Interviewer: Which surface of the target does this minibinder cover?

Designer: A helical face and neighbouring loops of a two-component response regulator from Epsilonproteobacteria, where acidic side chains border a hydrophobic patch. All structures and outcomes here are computed, not measured.

Interviewer: The target sequence is: MSNKILLVEDDRLFSETLQEFLEEEGFVVDVARTMQDAIDLHYNNRYDLLLLDVMLPDGDGFTLLKELRSIEDMTPAIFITSKKQKSDIKEGFLLGGDDYLTKPIDLEELLLRIGAILRRINGEKVIQIDGYHFYPEQFLLKKGSEVIELKQKELQLLHLFVKNRKKVVTKEQIFQTLWSHEEIISEGSLRVYISTLKKIFGKDSIQNIRSIGYRFEK

The 63-residue starting binder is: SEERFERLKERFMRKFREYFPDMTPEEQEEHGEQYFDYFFGGPEDHEKYPGIEEYIREREARR

In silico complex, binder last:
């Protein structure tokens, strides 16, 4: 599956040249030349990454990203600008942009930054469990804006269950995942971790499969 | 790579000539290269970006 990029840039020569370059690299690229066009394309499509020029004829890239974030769209963004001041870089990060490049663009650097973001996103995917959002690579479970406090091993256990949804996960698999060779395995601790997860997701969320292991029902 | 960069520049210059056909060939070459360098070449002086400054002012005023 090719990653899809929305390039928001009003200069026709730059945008077409950059689009062709990225397509040669294996990306699917749509181009928007105004903030309004970008909003329309984004509502009708799903993008893995936004490349945003700061200056647009009907607004700016910071305003565009702010509007997307206001409707909880968390698609990562790289800003492209001719401004080199530290305040511009800080502003991009404060708006939830993932990275920042200045013109003139070093294309090899752009590819490295795109790759880093896509690897982070793929490794830090959001997994929905009922009304919760789980970020396994960040060891983070949220309900809305609320962070649900869990121990590292509890989050590791949840990740293992989600990777094996509706399949039996054996005690041996759990031990191999949660405890390193240097750690002492504790079945008592495992029972506590299971109990904690049940308190969050409900009594029926995890079934004990007698003498074998557990199955995550959500 | 140098080959990829040269192809990129050749494509850009071809598009530049298509978009500005009323320039002489000498003007197309000179202005096209300057325009390419602005986007993909080495460092150059850049115009001020009033939109970003106004945005920063607005955010600071709301603090």
């Amino acid at each position: 599956m090719s990653n899809k990029i929305l390039l928001v840039e009003d200069d026709r020569l730059f945008s077409e040249t950059l689009q062709e370059f990225l397509e040669e690299e294996g990306f699917v690229v749509d181009v928007a030349r105004t903030m309004q066009d970008a909003i329309d394309l984004h509502y009708n499509n799903r993008y893995d990454l936004l490349l945003l020029d700061v200056m647009l004829p009907d607004g700016d890239g910071f305003t565009l990203l702010k509007e997307l974030r206001s409707i909880e769209d968390m698609t990562p963004a790289i800003f492209i600008t001719s401004k080199k001041q530290k305040s511009d870089i800080k502003e991009g990060f404060l708006l939830g942009g993932d990275d920042y490049l200045t013109k003139p663009i070093d294309l090899e650097e752009l590819l490295l930054r795109i790759g880093a973001i896509l690897r982070r996103i793929n490794g830090e995917k959001v997994i929905q469990i009922d009304g919760y959002h789980f970020y396994p690579e960040q060891f983070l479970l949220k309900k809305g804006s609320e962070v649900i406090e869990l121990k590292q091993k509890e989050l590791q256990l949840l990740h293992l269950f989600v990777k094996n949804r509706k399949k039996v996960v054996t005690k041996e698999q759990i031990f191999q995942t949660l405890w390193s060779h240097e750690e002492i395995i504790s079945e008592g601790s495992l029972r506590v971790y299971i109990s904690t997860l049940k308190k969050i997701f409900g009594k029926d969320s995890i079934q004990n499969i007698r003498s074998i292991g557990y199955r995550f029902e959500k | 790579s140098e080959e990829r960069f040269e192809r990129l520049k050749e494509r850009f210059m071809r598009k530049f000539r298509e978009y500005f056909p009323d320039m002489t060939p000498e003007e197309q070459e000179e202005h096209g290269e300057q325009y390419f360098d602005y986007f993909f070449g080495g460092p150059e002086d850049h115009e001020k970006y009033p939109g970003i400054e106004e945005y920063i002012r607005e955010r600071e005023a709301r603090r």

What does I52->Y do in binder helix 4?

Designer: I52 has no stable target contact, and the variant scores level with the start. Tyrosine finds no partner either, so isoleucine stays.

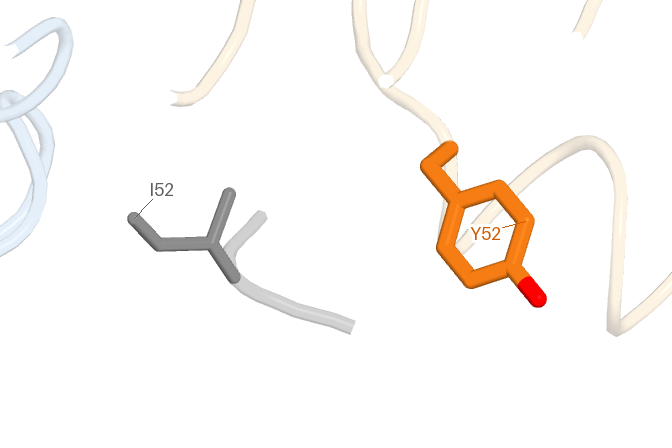
I52->Y, with the old binder overlaid on the new pose, the old side chain gray and the new orange; target residues, blue in close-ups, are too distant to appear. In every panel, a dashed line is a polar contact in that particular model; the discussion ignores those that don't recur across predictions.

Interviewer: And F39->L with Y55->F?

Designer: In helix 2, F39 rests against target D11, F14 and K103, with a backbone hydrogen bond to I105; binder Y55, in helix 4, makes no lasting contact. The modelled interface improves, making this the running best. Leucine retains these contacts except D11, while F55 remains unengaged. The binder shifts, and its E53 and R57 form salt bridges with target K103 and D10, respectively. That repositioning may help, but neither substitution can be credited alone.

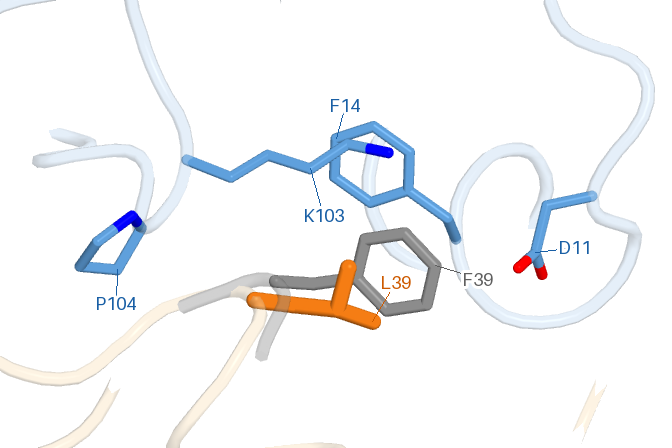
F39->L beside target D11, F14, K103 and P104.

Interviewer: What about Y19->F in helix 1?

Designer: Y19 touches target R12 and L13 and hydrogen-bonds to E16. Predicted affinity is essentially unchanged, so tyrosine stays. Phenylalanine preserves the packing without the hydrogen bond, suggesting the hydroxyl is dispensable.

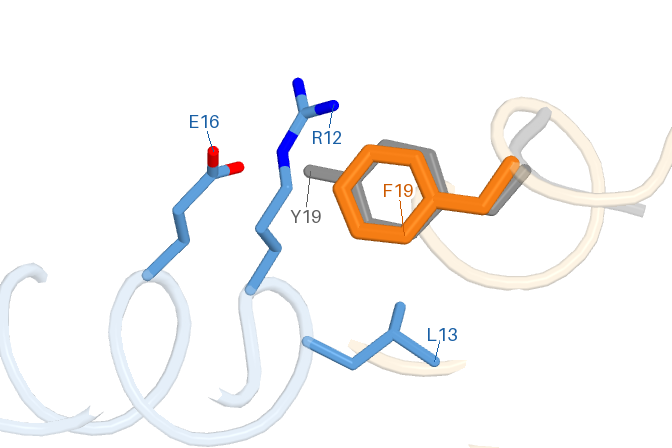
Y19->F beside target R12, L13 and E16.

Interviewer: E47->Q, in helix 3?

Designer: E47 forms a salt bridge with target K83. The variant scores alongside the running best and is set aside. Neutral glutamine loses the contact, which apparently contributes little.

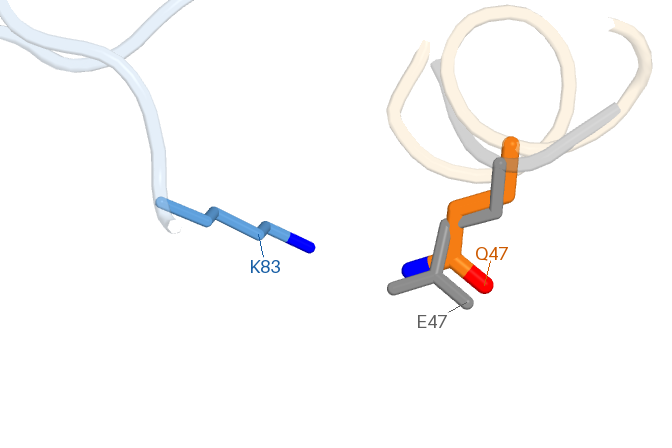
E47->Q near target K83.

Interviewer: How does E54->D fare?

Designer: E54, in helix 4, pairs with target K84. The modelled interface holds steady, and glutamate stays. The shorter aspartate only grazes that lysine, so this pairing also seems optional.

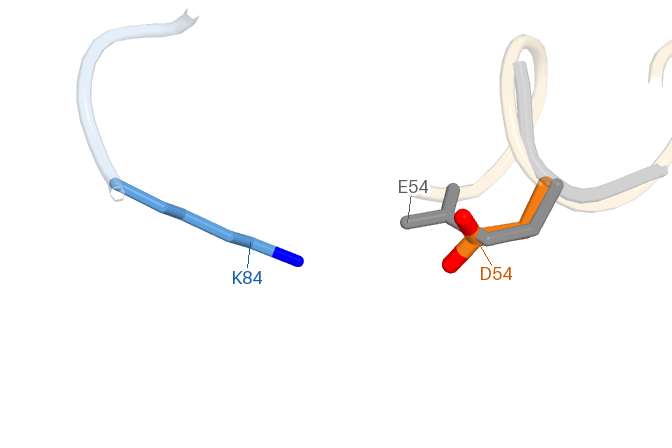
E54->D near target K84.

Interviewer: And F40->I in helix 2?

Designer: F40 lies against target F14, T17 and L107. Little change in affinity is expected, so phenylalanine remains. In a shifted pose, isoleucine contacts target F14 and I105, taking over the backbone hydrogen bond from binder L39. The patch seems to accommodate either hydrophobic shape.

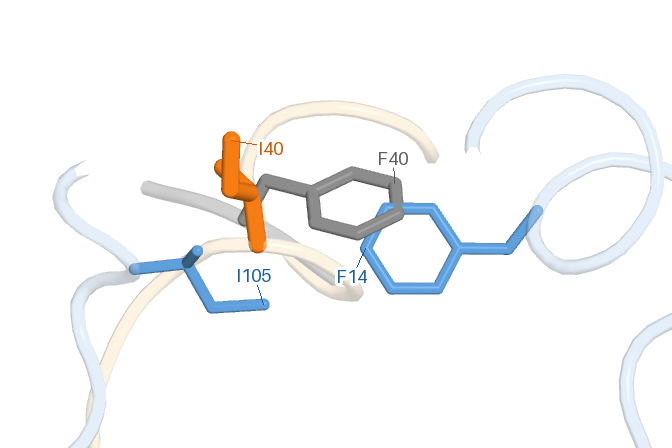
F40->I beside target F14 and I105, with the old binder overlaid on the new pose.

Interviewer: What happens with K15->D?

Designer: K15, in helix 1, touches target E16 and pairs with E20. The variant scores about the same and is not kept. Aspartate loses the salt bridge and puts negative charge near target E16; the contacts don't explain why that is tolerated.

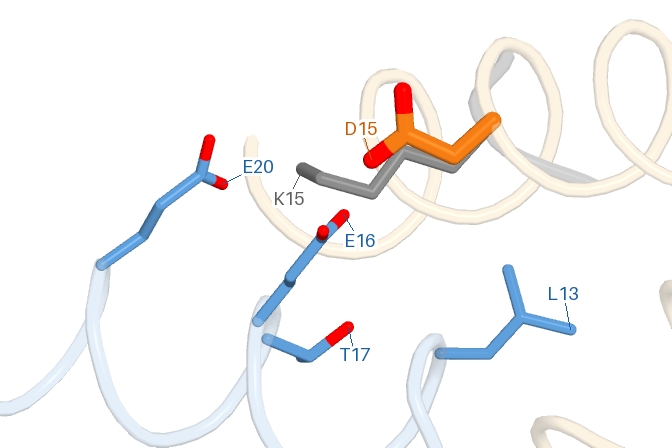
K15->D beside target L13, E16, T17 and E20.

Interviewer: R4->Y, early in that helix?

Designer: R4 leans on target F21 and forms a salt bridge with E25. Predicted affinity hardly moves, and arginine stays. Tyrosine still meets target F21, so packing may suffice without the charge.

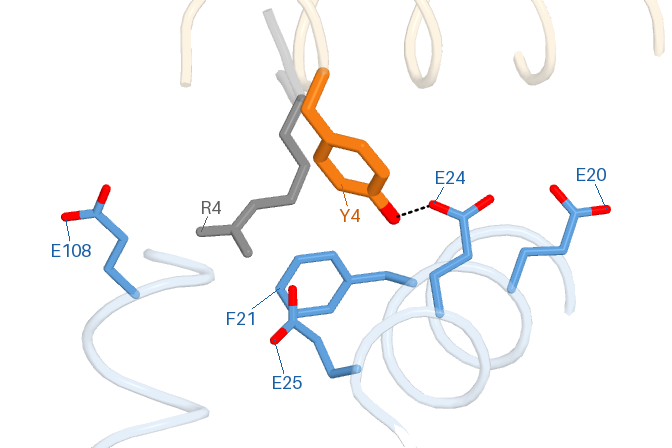
R4->Y near target F21, E25 and E108.

Interviewer: What about F12->E together with Y19->N?

Designer: On helix 1, F12 covers target L13 and T17, while binder Y19 meets target R12, L13 and E16. The variant scores far below the running best and is dropped. No reliable bound arrangement emerges. Replacing both rings with polar groups probably strips the hydrophobic cover from target L13, though their separate effects are unknown.

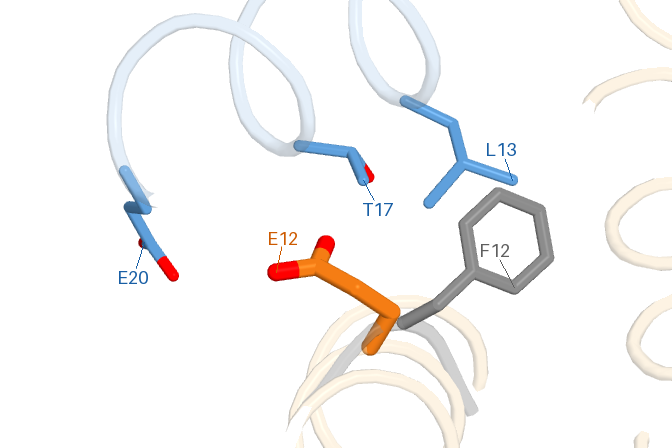
F12->E with target L13, T17 and E20.

Interviewer: And R11->I?

Designer: R11, also in helix 1, makes a salt bridge with target E24. The substitution is expected to enhance affinity and joins the running best. Isoleucine nestles against target T17, E20 and F21, while binder R4 and L8 gain contact with target L111 and L107, respectively. Burying nonpolar surface here probably outweighs a salt bridge that competes with water.

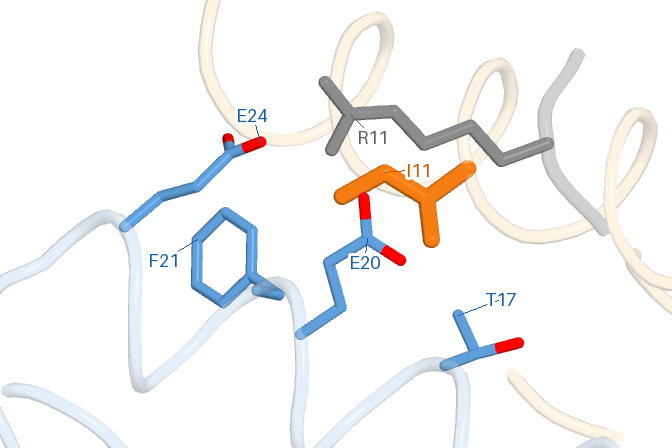
R11->I beside target T17, E20, F21 and E24.

Interviewer: What does E53->D do?

Designer: E53, in helix 4, sits near the similarly charged target D11. The modelled interface is comparable, so glutamate remains. Aspartate avoids that encounter, but binder R57 loses its salt bridge with target D10, among other losses; the effects may cancel.

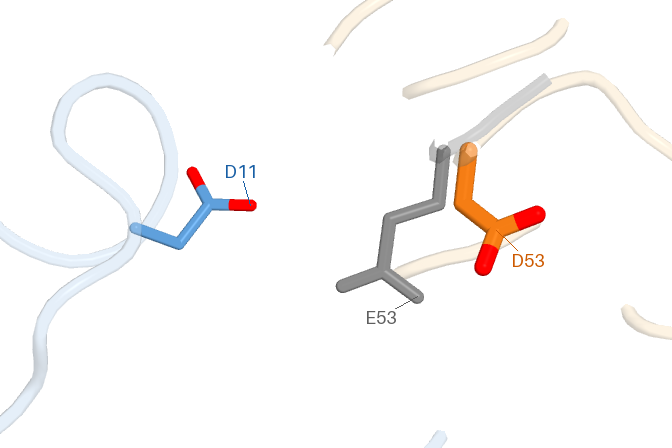
E53->D near target D11.

Interviewer: H31->N, in helix 2?

Designer: H31 has no persistent target partner. The variant scores level with the running best and is left behind. Asparagine also stays clear, which probably explains the indifference.

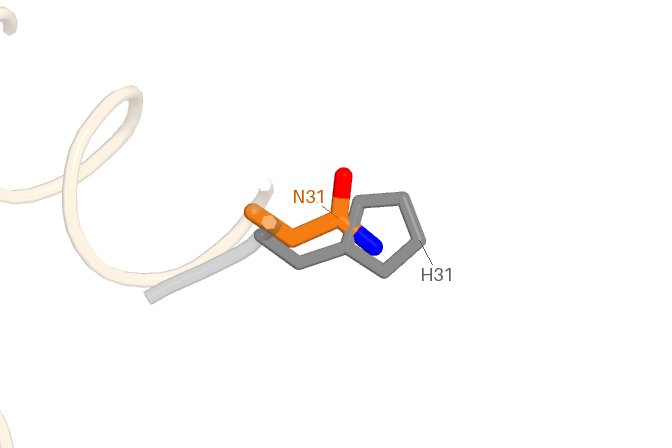
H31->N, with no target residue close enough to show.

Interviewer: How about L8->K?

Designer: L8, in helix 1, fits against target T17, F21 and L107. The modelled interface deteriorates sharply, so leucine stays. Lysine still reaches target F21 and L107 but loses T17. Placing a charge among these hydrophobic groups likely carries a heavy cost in lost hydration.

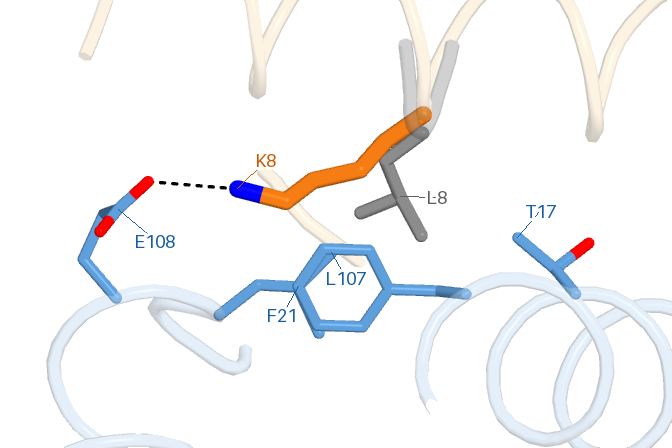
L8->K beside target T17, F21, L107 and E108.

Interviewer: And D37->L in helix 2?

Designer: D37 makes no sustained target contact. The variant scores above the running best and replaces it. Leucine does not engage the target either, and binder R57 loses a salt bridge with target D11, so the contacts don't explain the gain. Leucine favors helices more than aspartate does and might steady the segment carrying binder L39 and F40.

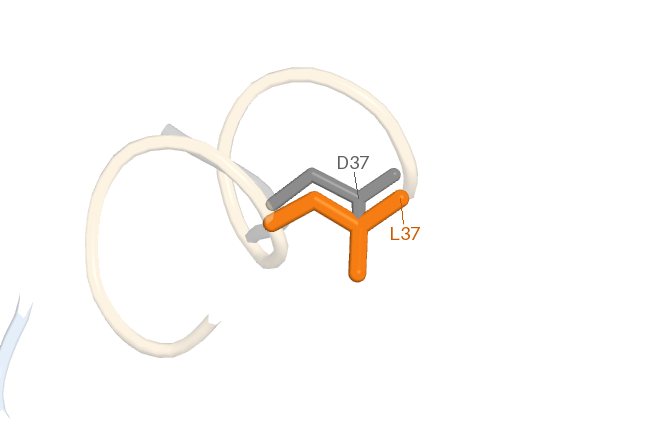
D37->L, with no target residue near enough to draw.

Interviewer: What about R14->K with G51->S?

Designer: R14, in helix 1, pairs with target E20; binder G51, in helix 4, has no regular partner. Together the substitutions are expected to reduce affinity, and neither is kept. Lysine loses the salt bridge, while serine just brushes target D11. Either the lost pairing or the replacement of flexible glycine could be responsible.

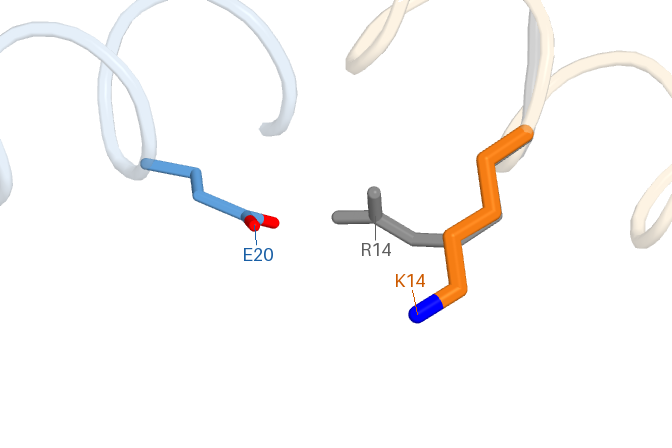
R14->K near target E20.

Interviewer: H46->K, in helix 3?

Designer: H46 rests on target P104. Expected affinity is similar, so histidine stays. Lysine keeps that contact and hydrogen-bonds to the backbone of target S82, perhaps gaining too little to repay immobilizing a flexible side chain.

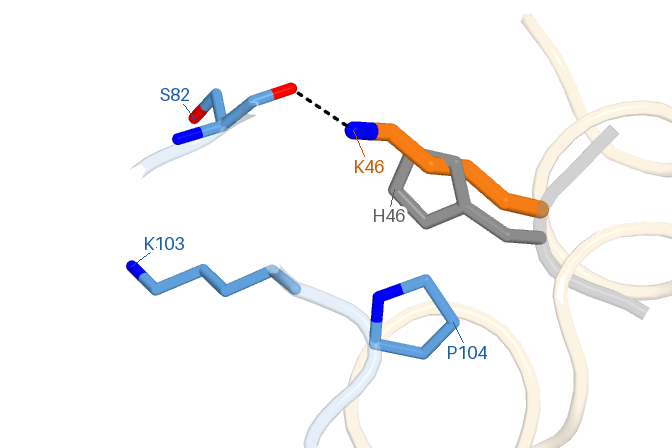
H46->K beside target S82, K103 and P104.

Interviewer: How does F16->L fare?

Designer: F16, in helix 1, contacts target L13. This variant scores far below the running best and is discarded. Leucine touches the same residue, so contacts alone don't account for the drop. The larger ring may fill the space better or support the binder's fold.

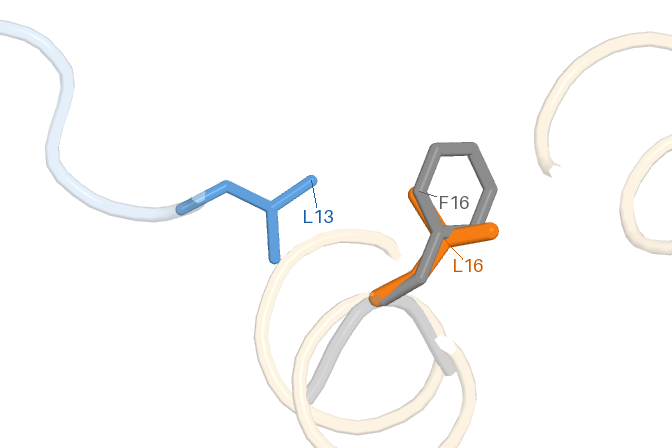
F16->L beside target L13.

Interviewer: And R4->H with Y35->R?

Designer: R4 now lies against target F21 and L111 and pairs with E25 and E108. Binder Y35, in helix 2, hydrogen-bonds to target D11 and touches L13. The modelled interface deteriorates greatly, and both originals stay. Histidine retains only target F21, while the new arginine merely skims L13. The earlier tolerance of R4->Y points toward position 35, but binder R4 had fewer partners then, so the cause remains uncertain.

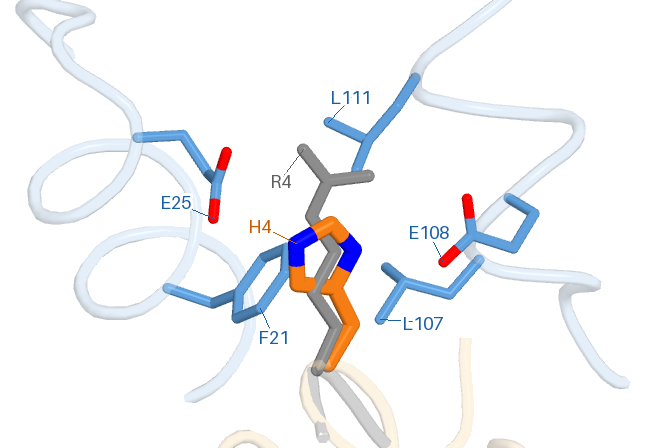
R4->H near target F21, E25, E108 and L111.

Interviewer: Which design comes out best overall?

Designer: The one carrying R11->I, D37->L, F39->L and Y55->F. It scores far above the start, with a confidently predicted interface.

Its sequence is: SEERFERLKEIFMRKFREYFPDMTPEEQEEHGEQYFLYLFGGPEDHEKYPGIEEFIREREARR

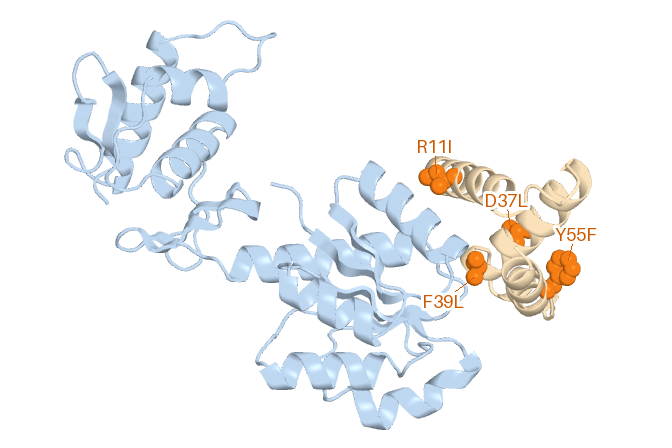
The final complex, with the target pale blue, the binder pale orange and side chains that differ from the start as orange spheres.

Interviewer: So what does this target want from a binder?

Designer: The predictions favor a hydrophobic stripe on helix 1: aliphatic L8 and I11 against target T17 and F21, then aromatic rings at binder positions 12, 16 and 19 around target L13. Of those rings, only F16's importance is isolated. On helix 2, they favor Y35 reaching target D11 and L13, and hydrophobic binder residues 39 and 40 over target F14, with a backbone hydrogen bond to I105. Away from the interface, leucine is preferred to aspartate at binder position 37.

Several peripheral salt bridges appear expendable, though binder R14's may matter. The predictions argue against lysine at binder position 8, shrinking F16 to leucine, and trading the rings around target L13 for polar or charged side chains.